Engineer: The target is a DUF4352 domain-containing protein from an uncultured bacterium.

Target sequence: MRTYLSLTALLTSTVVVAGCVGGSSNQPVRVPAGSDTSTTETTTTATTYAVGEEAAVGGITHTVVSVAQMDVIPASATLPEWEIIAEDTPAAEGFTWLHIIGEVTNDTKEPQTLTSTGVYVSDADDNQFEVSTDTTIYVDSDKSPIYISLQPTQTIEWDGYFQVPADAEDLVLVGNDLSFLPEGEVRIDLGL

Starting minibinder: SIRRFRLESTTILPNDPNSLMYIWTVRNEEGKPYRLIFYYKDGEKVLIIIDLDTGEIETKRRPQ

Predicted starting complex, target first:
């Protein structure tokens, strides 16, 4: 009997939550105005959200539902309605896989499209890691964040694998407003 | 029964304004090459399985 290991992968990744305890990264602006300057560059601590939190920008809401890190994508029933399993896929030398399940909601009044530039993983050096196209056989095709149409009010769950350097630090999911020229983005700490 | 494949490559192409076509080149447990083609058409999911050695084609359909 093949047991889907969702228990192990998702529950073991609860360590993710413990890694989010943290910081003063949510600290507000300075208390007294007396030290403000003419450059008025307010030190705004950018809000970094946690796994499970809704993060809104430009009428688009992003949520990371789960994150699992693995060096090898295990064989699974990847096209289950077709009774097909892909064999294990190791990450490249020096890399690891992040399996991310997220949600996106379109609260604008117009259709939007989620593509691989609308959500991506970023590290401490602002390197951008887009969803892997070689792993689409492991996910439902209509859930891959390569191309998902979102009507107004629609919420879609997406599912993707991201290959990142094994030693990468400060990994976050970045989600933007899905416009052609994004005017804003949110960052969600993956708790890794 | 379940068919097992090892992935060799993925190609993604346009299908219609709301969906993509996925093309996977794979090998079975005996090392024989196949091509899997997945796309949506007329409210159905379509999977085409091509035996690349013989050219035989199997087409499967399911409601979307």
């Amino acid at each position: 009997m093949r047991t889907y290991l969702s228990l192990t992968a998702l529950l073991t990744s609860t360590v993710v939550v413990a890694g989010c305890v943290g910081g003063s990264s949510n600290q507000p602006v300075r208390v007294p105005a007396g030290s403000d300057t003419s450059t008025t560059e307010t030190t705004t601590t950018a809000t970094t959200y946690a796994v499970g939190e809704e993060a809104a920008v430009g009428g688009i809401t992003h949520t990371v539902v789960s994150v699992a890190q693995m060096d090898v994508i295990p064989a699974s029933a990847t096209l289950p309605e077709w009774e097909i399993i892909a064999e294990d896929t190791p990450a490249a030398e020096g890399f690891t896989w992040l399996h991310i399940i997220g949600e996106v909601t379109n609260d604008t009044k117009e259709p939007q499209t989620l593509t691989s530039t609308g959500v991506y993983v970023s590290d401490a050096d602002d390197n951008q890691f887009e969803v892997s196209t070689d792993t689409t056989i492991y996910v439902d095709s209509d859930k891959s964040p390569i191309y998902i149409s979102l009507q107004p009010t629609q919420t879609i769950e997406w599912d993707g694998y991201f290959q990142v350097p094994a030693d990468a630090e400060d990994l976050v999911l970045v989600g933007n407003d899905l416009s052609f020229l994004p005017e804003g983005e949110v960052r969600i700490d993956l708790g890794l | 029964s379940i068919r097992r494949f090892r992935l060799e490559s993925t190609t993604i192409l346009p299908n219609d304004p709301n969906s993509l076509m996925y093309i996977w080149t794979v090998r079975n447990e005996e090392g024989k090459p196949y091509r899997l083609i997945f796309y949506y058409k007329d409210g159905e999911k379509v999977l085409i399985i091509i035996d690349l050695d013989t050219g035989e084609i199997e087409t499967k359909r399911r409601p979307q």

Analyst: Every structure and binding outcome here is computed, and none is measured.

Engineer: What happens with R3A and R4L, in the binder's first strand?

Analyst: The pair is predicted to impair binding, so the starting design remains the baseline. A3 keeps the backbone hydrogen bonds to target E83 and I85, and L4 adds target E87 to R4's contact with I85, but the binder repositions. Losing two positive charges beside an acidic stretch may be the cost, though neither edit is isolated.

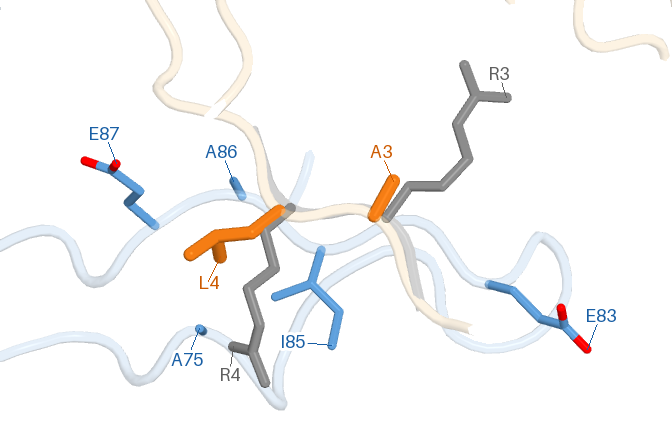
R3A and R4L near target E83, I85 and E87, with old side chains gray (overlaid on the new pose), new ones orange and target residues blue. Only one of the repeated predictions is pictured each time, with dashes for its possible hydrogen bonds; the text follows the consensus of the predictions, so the two can differ.

Engineer: And T10K, further along that strand?

Analyst: The calculation strongly disfavors it. Binder T10 rests against target T133, whereas the mutant has no reliable placement on the target. A long, charged lysine may not fit where the compact threonine does.

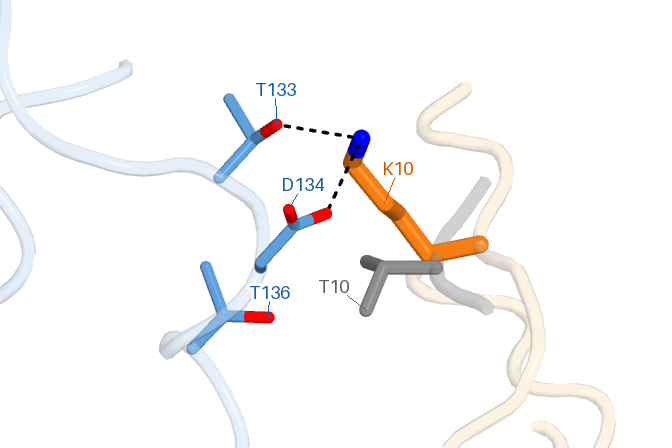
T10K beside target T133, D134 and T136.

Engineer: How does Y22G in the second strand fare?

Analyst: It is expected to hurt. Binder Y22 lies against target T136 and S141 and hydrogen-bonds to the S141 backbone. Glycine keeps no consistent contact, and the binder settles differently, suggesting that the ring helps seat it.

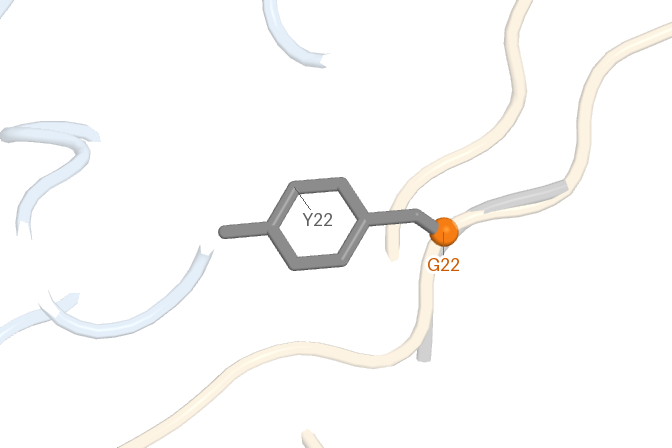
Y22G, with the old binder overlaid on the new pose and no target residue near enough to draw.

Engineer: What about R3I with R6H in the first strand?

Analyst: This mutant is predicted to bind more weakly. I3 preserves the backbone bonds to target E83 and I85, but H6 only grazes target E87, which R6 lay against. Binder R4 and T10 also lose their contacts. Again two arginines are gone, and the blame cannot be divided.

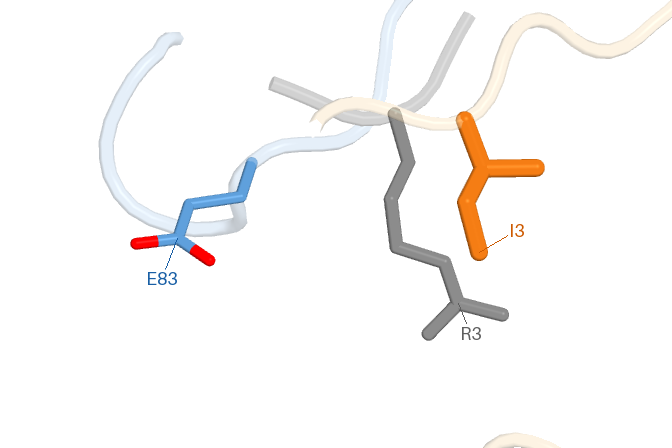
R3I beside target E83.

Engineer: What does S1Q do at the N-terminus?

Analyst: It is predicted to improve binding and becomes the baseline. Serine hardly reaches target E83, while Q1 hydrogen-bonds to it through the backbone. That may secure the end of the strand, even though binder E29 now sits near the like-charged target E87.

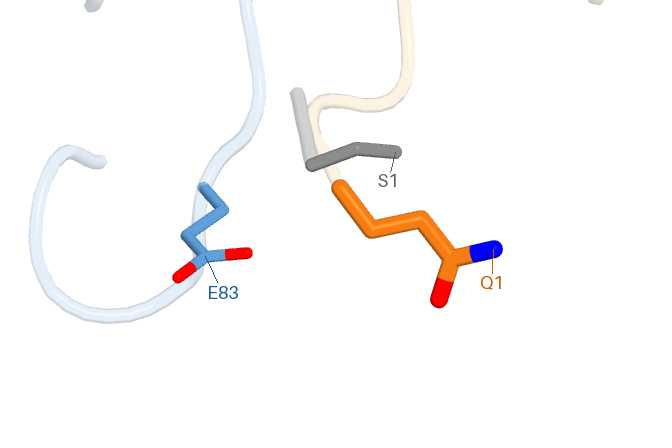
S1Q beside target E83, with the old binder overlaid on the new pose.

Engineer: And F38K in the third strand?

Analyst: The calculation favors it, so it is carried forward. Binder F38 leans on target W82 and S141. Lysine still contacts W82 while forming a salt bridge with target E81 and a hydrogen bond to S141. A flexible chain with a charged tip seems to suit this partly aromatic, partly polar spot. Binder Y40 also gains a hydrogen bond to target D142.

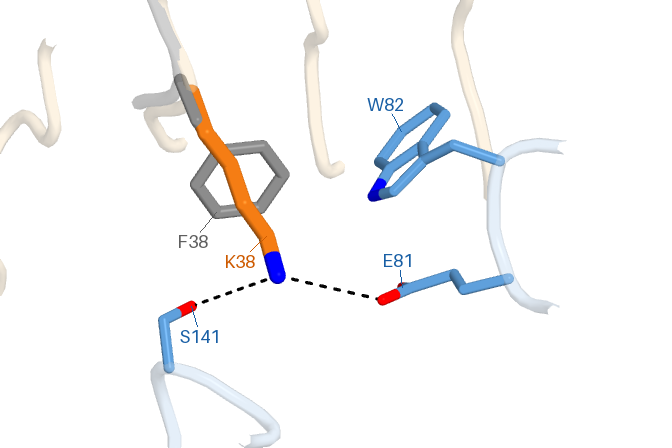
F38K among target E81, W82 and S141.

Engineer: What comes of W24Y in the second strand?

Analyst: It is predicted to diminish binding and is not kept. Like tryptophan, Y24 contacts target T136 and I137 and hydrogen-bonds to T136, and it adds bonds to both backbones. However, binder K38 trades its salt bridge with target E81 for backbone bonds to T136 and V139, and binder K60 loses its bridge with target E83. Those losses may outweigh the gains.

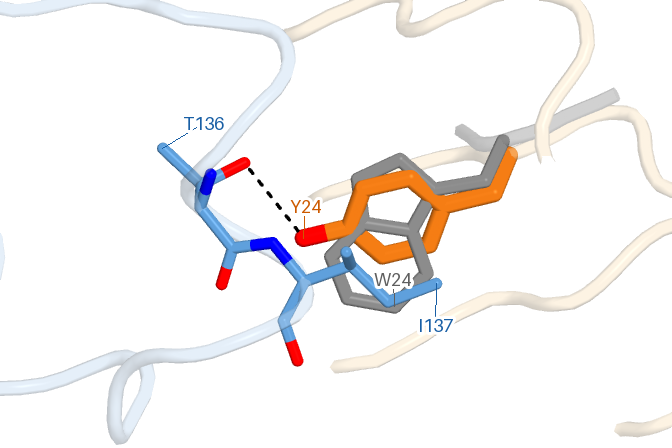
W24Y beside target T136 and I137.

Engineer: How about K38R together with L47E in the fourth strand?

Analyst: Together they are expected to hurt badly. R38 keeps the bond to target S141 but loses lysine's links to E81 and W82. E47 retains leucine's contact with W82 and adds a hydrogen bond, yet brings a negative charge near target E81. Repulsion and the lost salt bridge could both contribute.

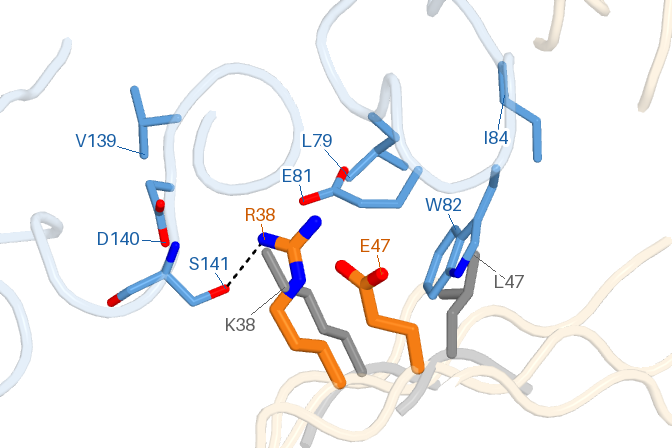
K38R and L47E near target E81, W82 and S141.

Engineer: And L47W on its own?

Analyst: The mutant is predicted to bind much more weakly. Binder L47 touches target W82, and tryptophan reaches both W82 and I84. The contacts do not explain the drop.

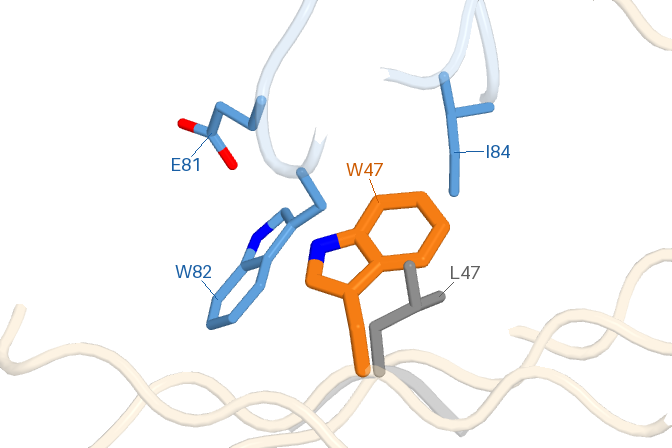
L47W near target E81, W82 and I84.

Engineer: What about Y40K in the third strand with K60R in the fifth?

Analyst: The pair is predicted to boost binding, and both edits enter the baseline. K40 replaces tyrosine's hydrogen bond to target D142 with a salt bridge. R60 gives up lysine's bridge with target E83 but bonds to that residue's backbone, while still holding W82. Binder K38 loses its bridge with target E81. Matching D142's charge plausibly helps, but neither edit can take sole credit.

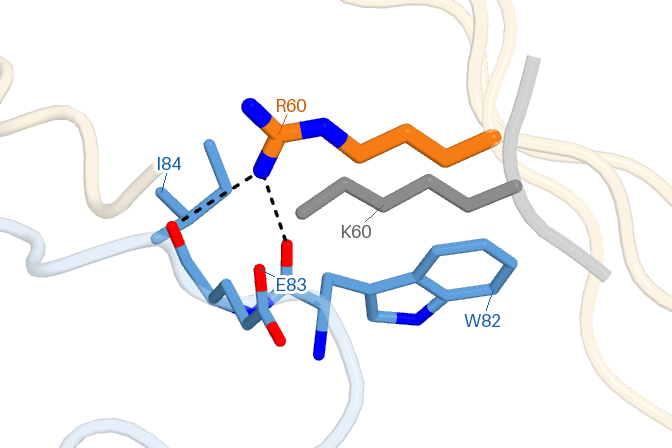
K60R beside target W82, E83 and I84.

Engineer: How does L47W do on this baseline?

Analyst: It is strongly disfavored by the calculation. Leucine now reaches both target W82 and I84, so tryptophan adds no partner. Binder K45 swaps its salt bridge with target E81 for bridges with D140 and D142, and binder R60 loses its backbone bond to E83. The larger ring may disturb its neighbors.

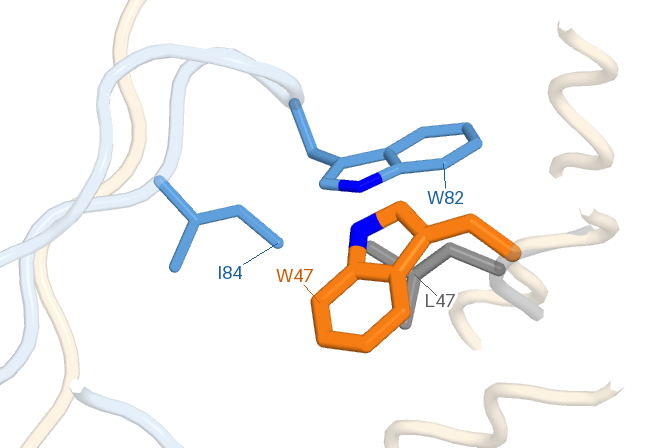
L47W beside target W82 and I84.

Engineer: And W24Y combined with L47W?

Analyst: This mutant is predicted to bind more tightly and becomes the baseline. Y24 adds hydrogen bonds to the backbone of target T136 and I137, while W47 keeps leucine's partners, W82 and I84. Binder K38 leaves W82 and bonds to the backbone of target T136 and V139, and binder L7 gains target I137.

Adding W24Y thus reverses the previous result. Perhaps shrinking one ring lets the side chains rearrange around the other. W24Y alone was disfavored on an earlier baseline, so its effect appears to depend on its surroundings.

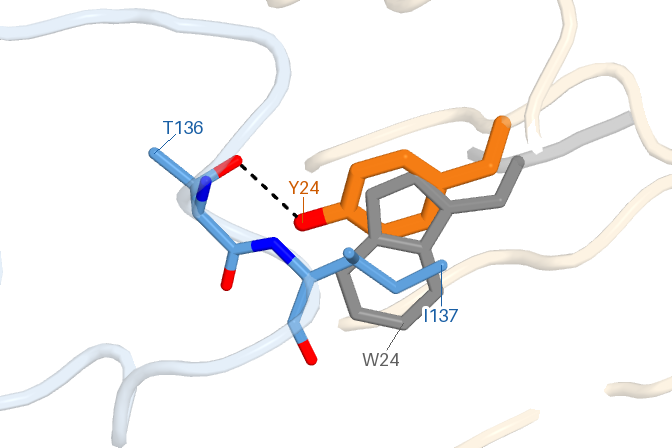
W24Y beside target T136 and I137.

Engineer: What does Y22W do in the second strand?

Analyst: It is predicted to impair binding. Tryptophan keeps tyrosine's contact with target T136 but exchanges S141 for S144 and I146. Glycine also lost S141 and fared poorly, so tyrosine may be the size that fits.

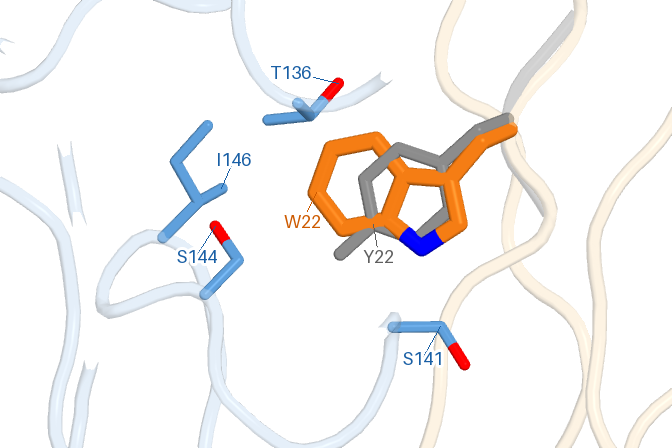
Y22W among target T136, S141, S144 and I146.

Engineer: And R4F in the first strand?

Analyst: It is expected to hurt severely. Binder R4 lies along target I85, but with phenylalanine no dependable complex emerges. Leucine here was also part of a disfavored mutant, so a hydrophobic side chain may be a poor substitute for arginine near these glutamates.

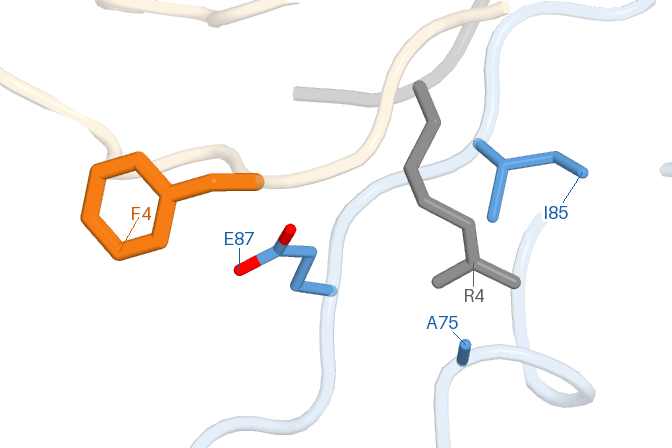
R4F near target I85 and E87, with the mutant overlaid on the baseline's pose.

Engineer: What about its neighbor, R3V?

Analyst: It is predicted to diminish binding sharply. The backbone bonds to target E83 and I85 vanish, V3 touches E87 instead, and the binder moves, with its F5 leaving target I84 for I137 and Y138. Alanine and isoleucine kept those bonds, so the contacts do not explain why valine breaks them. All three mutants do lack this arginine's charge.

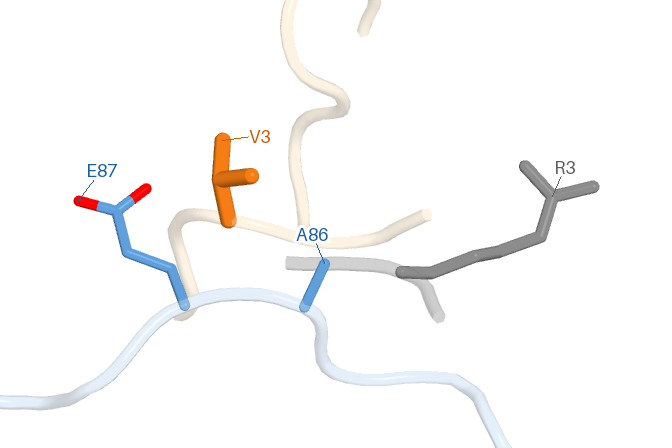
R3V near target A86 and E87, with the old binder overlaid on the new pose.

Engineer: Which design comes out best overall?

Analyst: The one carrying S1Q, W24Y, F38K, Y40K, L47W and K60R. It is predicted to bind far more tightly than the start, with a confidently modelled interface.

Final sequence: QIRRFRLESTTILPNDPNSLMYIYTVRNEEGKPYRLIKYKKDGEKVWIIIDLDTGEIETRRRPQ

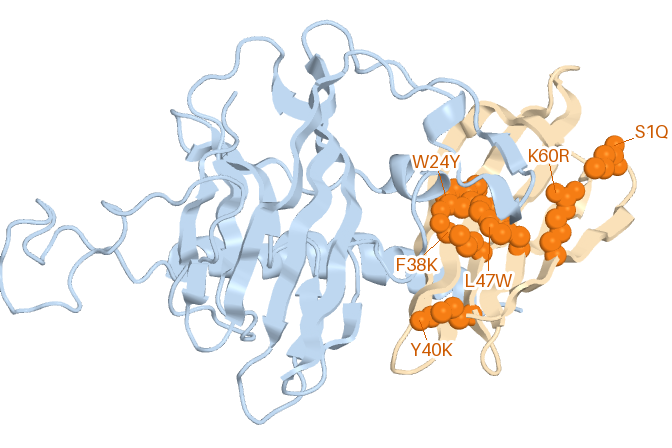
The final complex, with the target pale blue, the binder pale orange and the changed side chains as orange spheres.

Engineer: So what does this target want from a binder?

Analyst: The predictions favor a strand that pairs its backbone with target E83, I85 and E87 through binder R3 and F5, with glutamine at position 1 and arginine retained at 3 and 4. Along the target's T133 to Y147 stretch, they favor compact T10, hydrophobic I12 and L20, and tyrosine at 22. Around the target's acidic loop, lysines at binder 38, 40 and 45 supply backbone bonds or salt bridges. Target W82 and I84 take a hydrophobic residue at binder 47 and the long chain of R60, with tryptophan at 47 favored only alongside Y24.

The calculations argue against stripping the first strand's arginines, putting lysine at 10, using glycine or tryptophan at 22, and probably placing an acid near target E81. Extra contacts alone do not guarantee better predicted binding, so neighboring side chains are best judged together.